Side-chain swaps in a minibinder against a Uma2 family endonuclease

Target, a Uma2 family endonuclease from Saccharopolyspora: MSLAHAVPAALGPHTVSEWHEMPQPGNGRRLELLAGWLIRSPAPTRRHQRIGDLVRTVLEDTFPENLVVTAAAVDVSTPRRDGLIPDVMLMTHDTDDDPARAEDVLLVVEVWSDGNTARERVEKRHAYATAGIPFLWEITFDATTAELVGQRNDHGRWLELDRLPLGPDPIAVTAAPKPLTLVLT

Starting binder, 64 residues: MIDLDLPYVVDFNENFLVARDKKSGKFYAMIRDEKGNGKVTVYEITDKKELKKYQKLYEKDFLR

Predicted structure:
């Protein structure tokens, strides 16, 4: 058996239960399951982390009665084998479930880096929509700019409600359980 | 135990995955039987047209 042929076999297929029992990488990368395949995220930059921290803080301030978690696992496997670790989740209530149940998630926030492939982004969007998650924020950025796209789940499809620059000027985001304001400082 | 130093995944769907091996730089395809038996065929991609496609995807998504 060639060692080169053994490496691809480790990528899958796996179940969500199998994936959840795997150790996560220790360097800020995340191991996710998409359509039964193991997908490893790029290492987060300081700017990626800062954007995530800002979002977490605003969501905690805006929704003090809800749980906000960062880099936590969610089972979105209905109907396929998807186990994801979004950058931020707003939950319906306080829970210790791990992975989180999709029905308990109000909003998923993904902060995309260049290393998140186009295929990965498409597949994650699909997984969140089919799992019934009500809102999705996608944030892209480069060295000097950032953009937030806010979306509402409309019967398994994402309806874009917001496309706003995320920066020093406050923006009003409407794709949320209630409208809120974000500022990237 | 899963090796956390996995190859770079450049494309996939429910039935296939293409990855670039970090050491050799070669591209491999994993193809899953659509009928759901868990059977996977693994082969090295050697077709010049396919290699050009996947090298371009790799450079776009992983080197930029």
């Amino acid at each position: 058996m060639s060692l080169a042929h053994a490496v691809p076999a480790a990528l899958g297929p796996h179940t969500v239960s199998e994936w959840h029992e795997m150790p996560q990488p220790g360097n800020g990368r995340r191991l996710e399951l998409l359509a039964g395949w193991l997908i490893r995220s790029p290492a987060p930059t300081r700017r990626h982390q800062r954007i995530g921290d800002l979002v977490r803080t605003v969501l905690e301030d805006t929704f003090p009665e809800n749980l906000v978690v960062t880099a936590a696992a969610v089972d979105v496997s209905t109907p396929r084998r998807d186990g994801l670790i979004p950058d931020v989740m707003l939950m319906t209530h306080d829970t210790d479930d791990d992975p989180a149940r999709a029905e308990d998630v109000l909003l998923v926030v993904e902060v995309w880096s260049d290393g998140n492939t186009a295929r990965e982004r498409v597949e994650k969007r699909h997984a969140y929509a089919t799992a019934g998650i009500p809102f999705l924020w996608e944030i892209t950025f480069d060295a000097t700019t950032a953009e937030l796209v806010g979306q509402r789940n409309d019967h398994g499809r994402w309806l874009e409600l917001d496309r706003l620059p995320l920066g020093p000027d406050p923006i009003a985001v409407t794709a949320a359980p209630k409208p809120l304001t974000l500022v990237l400082t | 135990m899963i090796d956390l130093d996995l190859p770079y995944v450049v494309d996939f769907n429910e039935n296939f995955l293409v990855a670039r091996d970090k050491k050799s730089g070669k591209f491999y395809a994993m193809i899953r039987d659509e009928k759901g038996n868990g059977k996977v065929t693994v082969y090295e991609i050697t077709d010049k047209k396919e290699l050009k496609k996947y090298q371009k995807l790799y450079e776009k998504d992983f080197l930029r």

The site combines the target's N-terminal loop, including Pro8 and Leu11, a strand running from Trp37 to Arg40, and the start of a helix around Arg119. The starting binder meets it with an N-terminal loop, four strands and the end of a helix. All structures and binding changes here are computational predictions, not measurements. Swaps always refer to binder residues.

The first mutant has valine in place of Leu4 and leucine in place of Glu50, and predicted binding is essentially unchanged. Val4 loses leucine's packing against target Pro25 but keeps the backbone hydrogen bond to target Arg40, which needs no particular side chain. Position 50, in the helix, makes no lasting contact either way.

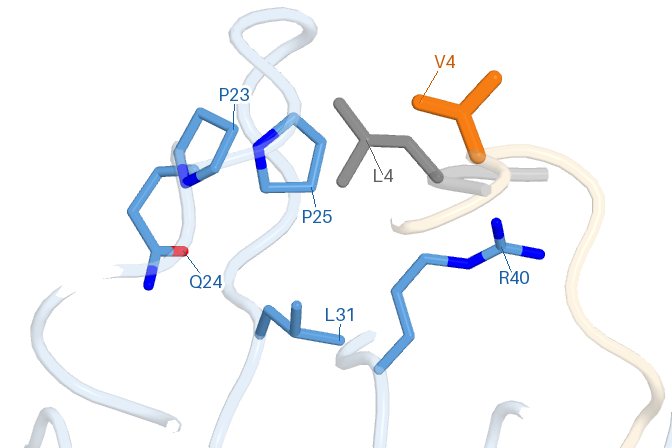
Valine in place of Leu4 near target Pro25 and Arg40, with the old side chain gray, the new one orange and target residues blue. Dashes in these pictures mark polar contacts in a single prediction; only those that persist from model to model count as bonds in the text.

With asparagine in place of Asp11, leucine in place of Phe12, arginine in place of Asp61 and glutamine in place of Arg64, predicted affinity decreases. The mutant cannot be placed reliably. It gives up Asp11's salt bridge to target Arg119 and the Phe12 ring, which lies among target Leu34, Trp37 and Ile39; either loss could matter.

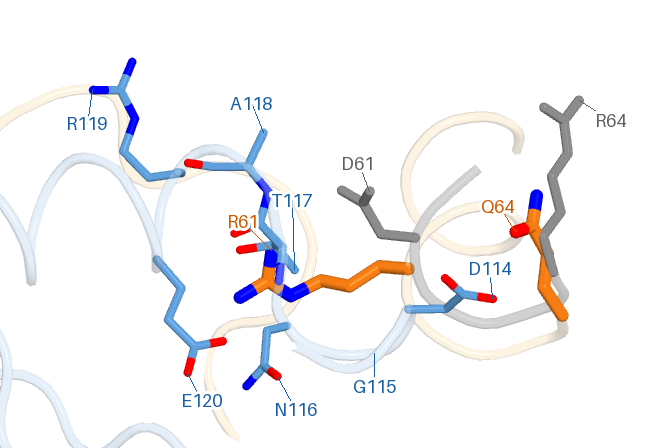
Arginine in place of Asp61 and glutamine in place of Arg64, overlaid on the earlier pose near target Asp114, Thr117 and Arg119.

A mutant with isoleucine in place of Arg32, leucine in place of Val42, asparagine in place of Tyr43 and threonine in place of Arg64 underperforms badly in silico. Its binding mode is uncertain. Only Val42 had substantial contacts, with target His5 and Pro8, but three swaps fall in strands and might disturb the binder's sheet.

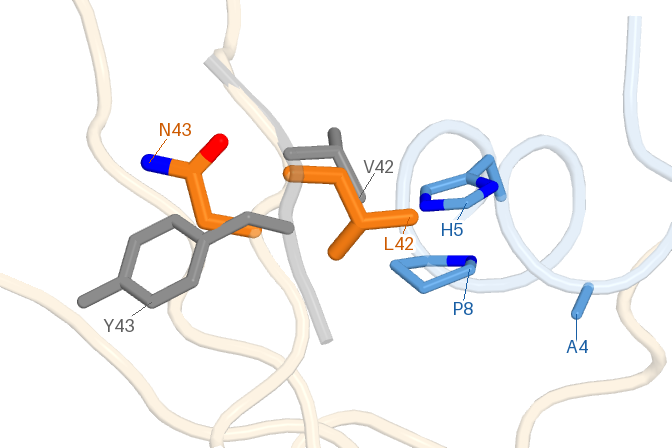
Leucine in place of Val42 and asparagine in place of Tyr43, overlaid on the earlier pose near target Ala4, His5 and Pro8.

Valine in place of Leu4, with tyrosine in place of Phe62, leaves predicted binding about the same. Val4 again keeps only the backbone bond to target Arg40, and the helix residue Tyr62 just grazes target Thr117, where phenylalanine packed.

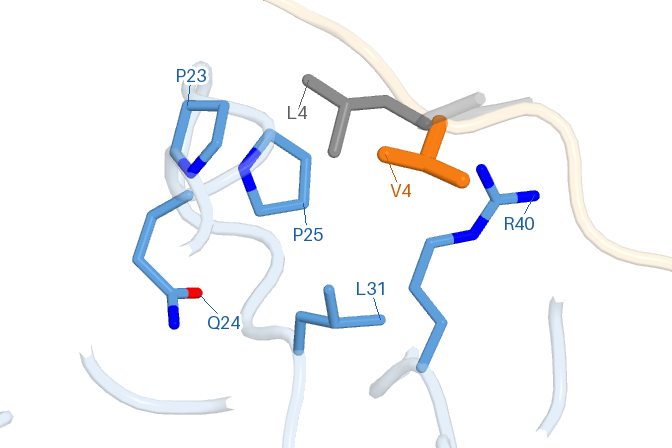
Valine in place of Leu4 beside target Pro25, Leu31 and Arg40.

Asparagine in place of Asp5, methionine in place of Phe12, threonine in place of Val42 and glutamate in place of Asp61 also leave predicted affinity level. Met12 still reaches target Leu34, Arg119 and Glu123 but misses Trp37 and Ile39, and Thr42 loses target His5. Glu61 adds a hydrogen bond to the backbone of target Ala118, so gains may offset losses.

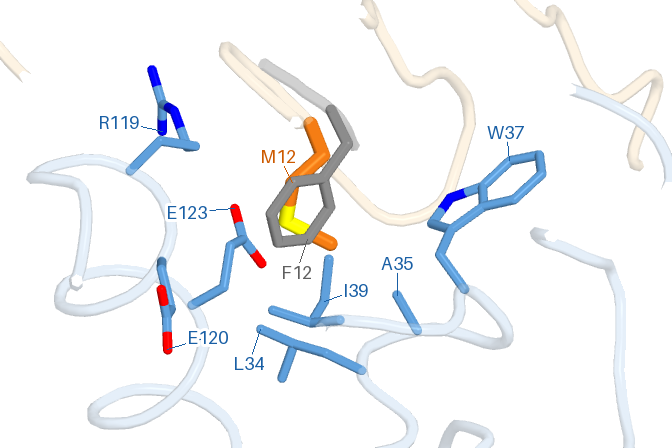
Methionine in place of Phe12 among target Leu34, Trp37, Ile39, Arg119 and Glu123.

For aspartate in place of Leu6 and phenylalanine in place of Met30, predicted binding is again about unchanged. The pose shifts as Asp6 trades hydrophobic packing on target Leu11 and Leu38 for salt bridges to target Arg29 and Arg40. Phe30, in the third strand, keeps target Pro8 and Trp37 and exchanges Ala9 for Leu11.

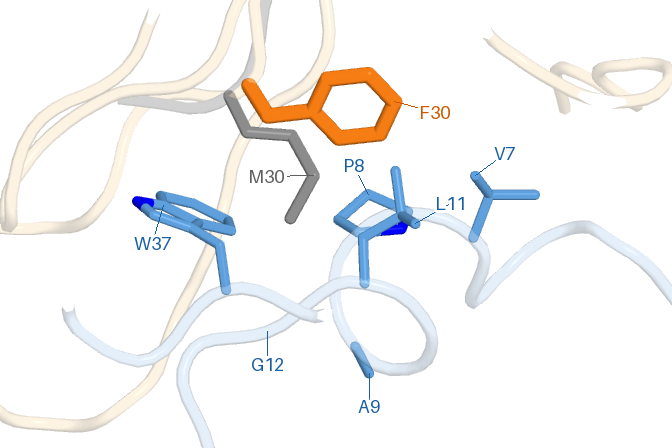
Phenylalanine in place of Met30 near target Pro8, Leu11 and Trp37.

Isoleucine in place of Leu6 and lysine in place of Arg32 make little difference in silico. Both preserve the side chain's character. Ile6 still lies against target Leu11, while Lys32 hydrogen bonds to the backbone of target Ala35 and rests on Trp37. The starting binder remains the best design so far.

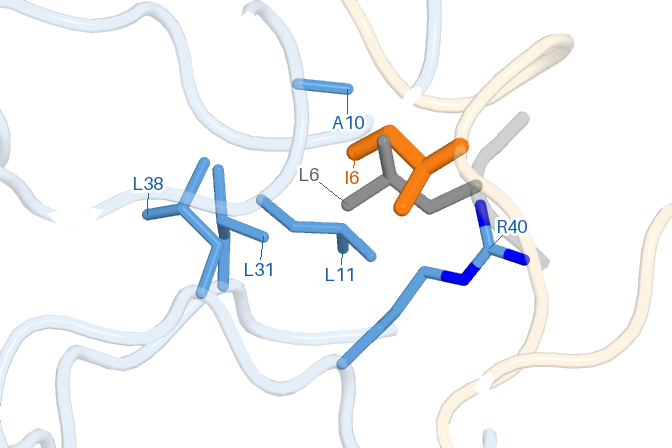
Isoleucine in place of Leu6 near target Leu11, Leu38 and Arg40.

With glutamate in place of Asp5, glutamine in place of Phe16, proline in place of Leu17 and isoleucine in place of Tyr28, predicted binding is sharply reduced. No dependable pose emerges. Leu17 had covered target Leu11 and Trp37, and Tyr28 target Ala4 and Pro8. Proline lacks a backbone NH and could disrupt the second strand, though its effect is not isolated.

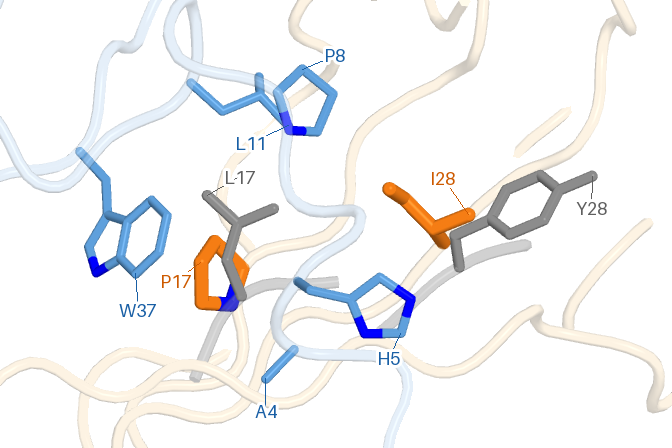
Isoleucine in place of Tyr28 and proline in place of Leu17 near target Ala4, Pro8, Leu11 and Trp37.

Tryptophan in place of Leu17 and threonine in place of Val42 cause a large decrease in predicted affinity. The complex is no longer modelled with confidence. Since Thr42 was tolerated earlier, tryptophan is the likelier cause, perhaps too bulky for the space by target Leu11 and Trp37.

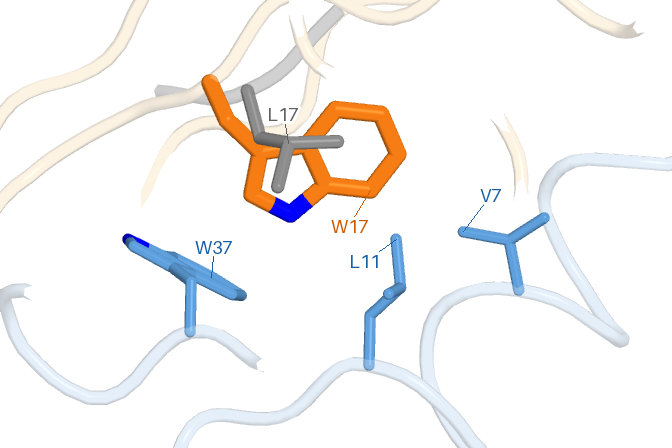
Tryptophan in place of Leu17 near target Val7, Leu11 and Trp37.

The next mutant combines valine in place of Leu4, alanine in place of Val40, proline in place of Lys48 and tyrosine in place of Phe62, and predicted binding is improved. It becomes the best design so far, and all four swaps carry forward. Val4 and Tyr62 were neutral as a pair, which points to the other swaps or the combination. The small Ala40, in the fourth strand, touches target Trp37 instead of Pro13, possibly letting the sheet sit closer. Pro48 has no lasting target contact, so any contribution is probably through the binder's helix.

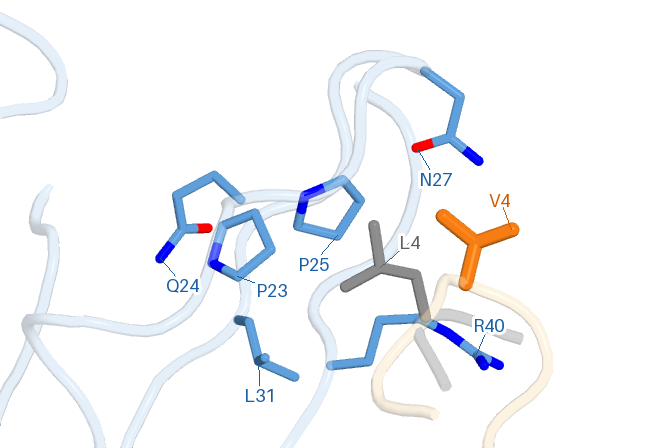
Valine in place of Leu4 near target Pro25, Asn27 and Arg40.

Glutamate in place of Asn13, glutamate in place of Ala19, glutamine in place of Lys22 and phenylalanine in place of Met30 greatly reduce predicted binding. The pose becomes unreliable. Phe30 was tolerated in the starting design, so suspicion falls more on the new charges: Glu19 sits by the hydrophobic target Leu11, and Glu13 replaces a residue with a backbone hydrogen bond to target Trp37.

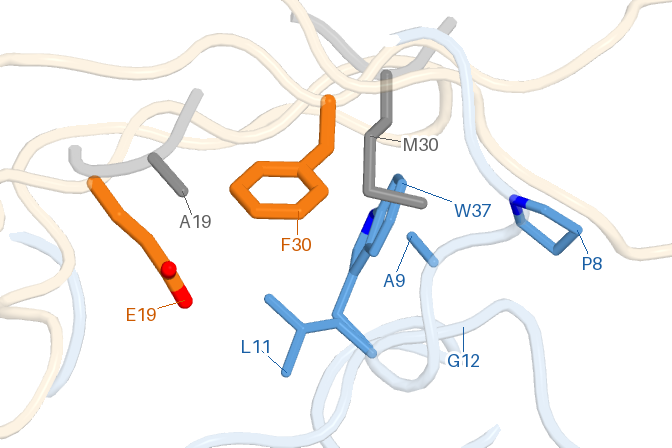
Phenylalanine in place of Met30 and glutamate in place of Ala19 near target Pro8, Leu11 and Trp37.

A mutant carrying phenylalanine in place of Met1, lysine in place of Val4, histidine in place of Pro7 and asparagine in place of Lys39 underperforms by a wide margin in silico. No clear binding mode is found. Lys4 would bring a positive charge beside target Arg40, and Pro7 had packed against target Val7 and Leu11, but the effects cannot be separated.

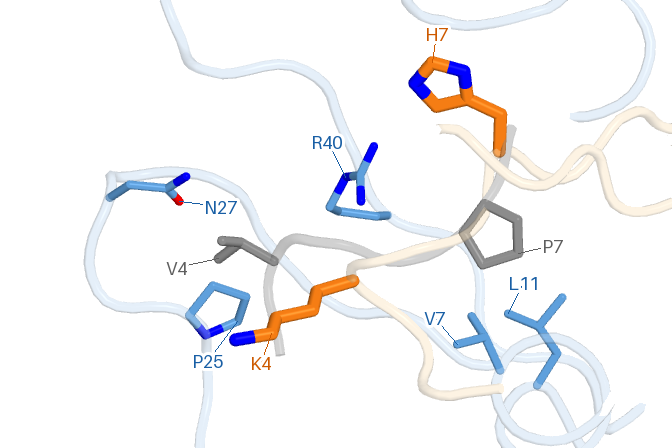
Histidine in place of Pro7 and lysine in place of Val4, overlaid on the earlier pose near target Val7, Leu11 and Arg40.

With methionine in place of Arg32 and proline in place of Glu34, predicted affinity decreases steeply. The binder's position is left uncertain. Arg32 had lain against target Pro13, close to the like charge of target Arg81, while Glu34 sits in a loop without steady contacts.

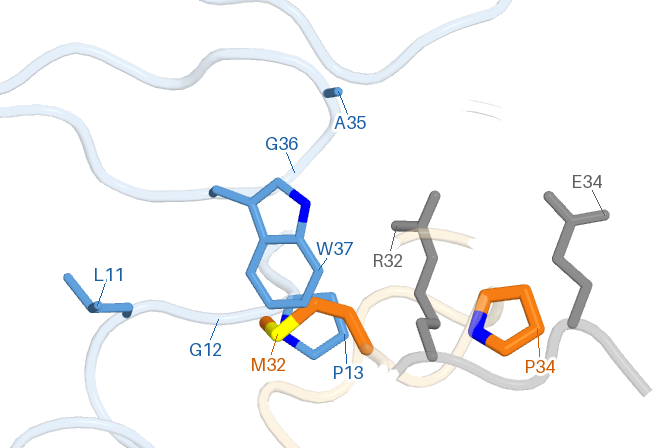
Methionine in place of Arg32 and proline in place of Glu34, overlaid on the earlier pose near target Pro13, Ala35 and Trp37.

Methionine in place of Arg32, now with glutamate in place of Asp21, also sharply reduces predicted binding. Again there is no trustworthy pose. The swap at 21 is conservative and involves no steady contact, which implicates Met32. Lysine was tolerated here, whereas isoleucine and methionine appear only in much poorer mutants, suggesting a need for positive charge that the contacts do not explain.

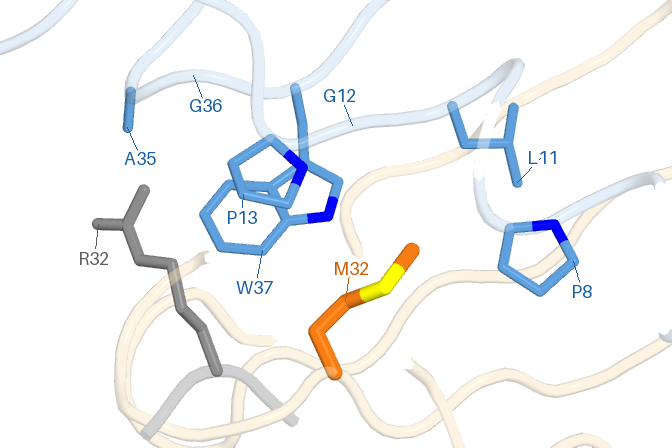
Methionine in place of Arg32 near target Pro13, Ala35 and Trp37.

Given glutamine in place of Met1 and aspartate in place of Pro7, the binder underperforms in silico. Asp7 forms salt bridges with target Arg29 and Arg40, but the pose shifts. Position 7 leaves target Val7 and Leu11, and binder Ile2 leaves target Met22. The ion pairs apparently fail to repay the lost packing.

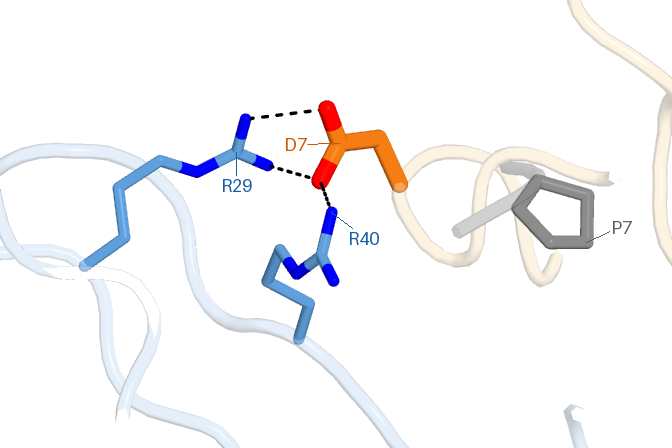
Aspartate in place of Pro7 near target Arg29 and Arg40, with the old binder overlaid on the new pose.

Alanine in place of Ile2, aspartate in place of Glu14, phenylalanine in place of Leu17 and methionine in place of Val42 strongly decrease predicted affinity. The mutant has no well-defined pose. Ala2 shortens a side chain that touched target Met22, and Met42 lengthens one beside target Ala9. Phe17 again puts a ring by target Leu11 and Trp37, consistent with crowding but not proof of it.

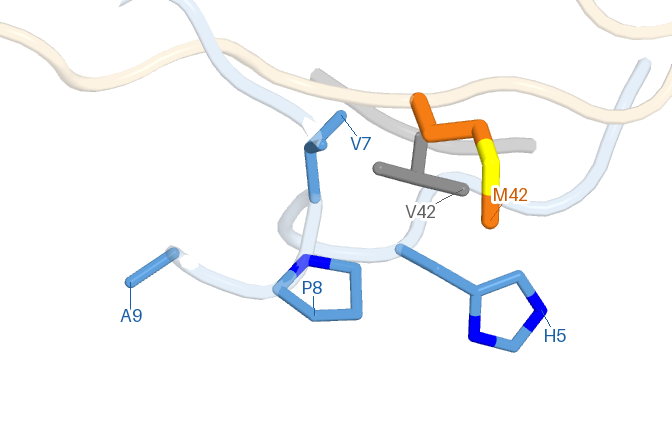
Methionine in place of Val42 near target His5, Pro8 and Ala9.

With serine in place of Leu6 and histidine in place of Pro7, predicted binding is greatly improved. This mutant becomes the best design so far. Neither new residue holds a steady contact, although both predecessors packed on target Leu11. Instead the pose shifts: binder Ile2 leaves target Met22 to pack on Leu11 and form a backbone-to-backbone hydrogen bond with it, and binder Val4 joins that packing. The swaps plausibly free the N-terminal loop to take a better route. His7 also appeared in a much poorer mutant, so neither swap can be credited alone.

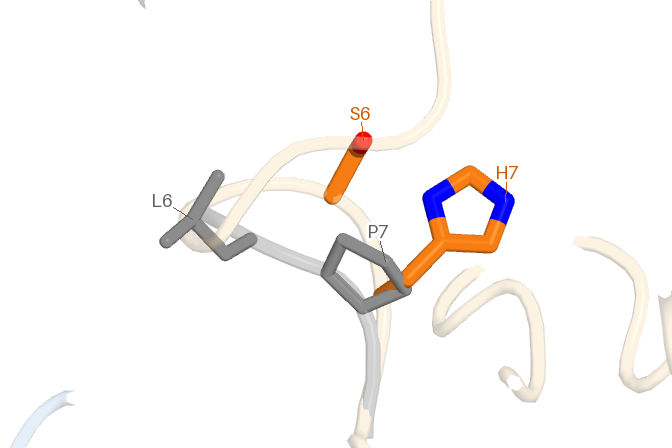
Serine in place of Leu6 and histidine in place of Pro7, with the old binder overlaid on the new pose and no target residue near enough to draw.

Leucine in place of Phe12 and histidine in place of Tyr62 reduce predicted binding markedly. Leu12 keeps target Leu34, Trp37, Arg119 and Glu123 but loses Ala35, Ile39 and Glu120, and His62 lets go of target Thr117. Binder Val4 and Asp61 also lose hydrogen bonds, and new contacts elsewhere do not compensate. Leucine may fill the pocket less well than phenylalanine, but His62 could share the blame.

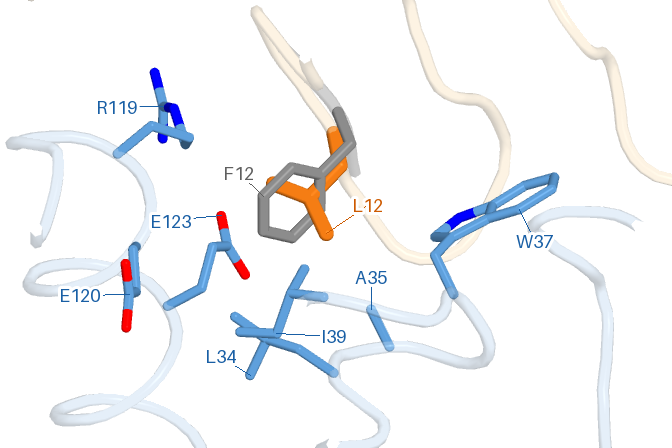
Leucine in place of Phe12 among target Leu34, Trp37, Ile39, Arg119 and Glu123.

The best design overall carries Val4, Ser6, His7, Ala40, Pro48 and Tyr62. It far outperforms the starting binder in silico, with a confidently predicted interface.

Its sequence: MIDVDSHYVVDFNENFLVARDKKSGKFYAMIRDEKGNGKATVYEITDPKELKKYQKLYEKDYLR

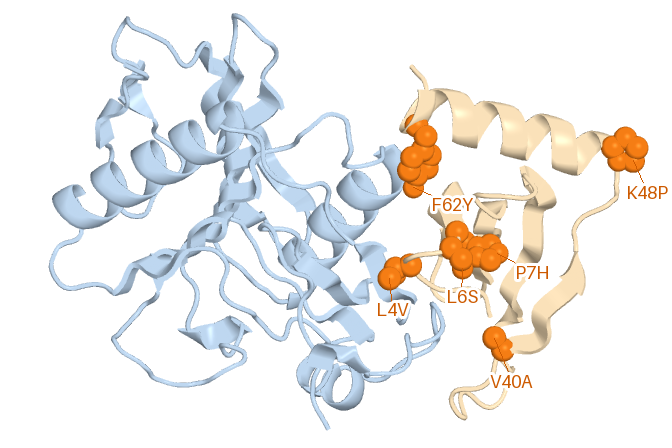
The final complex, with the target pale blue, the binder pale orange and side chains that differ from the start as orange spheres.

The predictions favor hydrophobic cover for target Leu11 and Trp37, supplied by binder Ile2, Val4, Val9, Leu17 and Met30, with backbone hydrogen bonds from binder positions 2, 4 and 13 to target Leu11, Arg40 and Trp37. Binder position 12 suits phenylalanine, reaching from target Trp37 to the helix, though methionine is tolerated in one combination. Acidic binder residues at 5 and 11 pair with target Arg40 and Arg119, while binder Asp61 and an aromatic ring at 62 meet target Thr117. Serine and histidine together are preferred at binder positions 6 and 7, and alanine at 40 and proline at 48 are worth keeping. On evidence from combined swaps, the predictions argue against rings or proline at 17, hydrophobic residues at 32, leucine at 12, and trading packing for salt bridges at 7.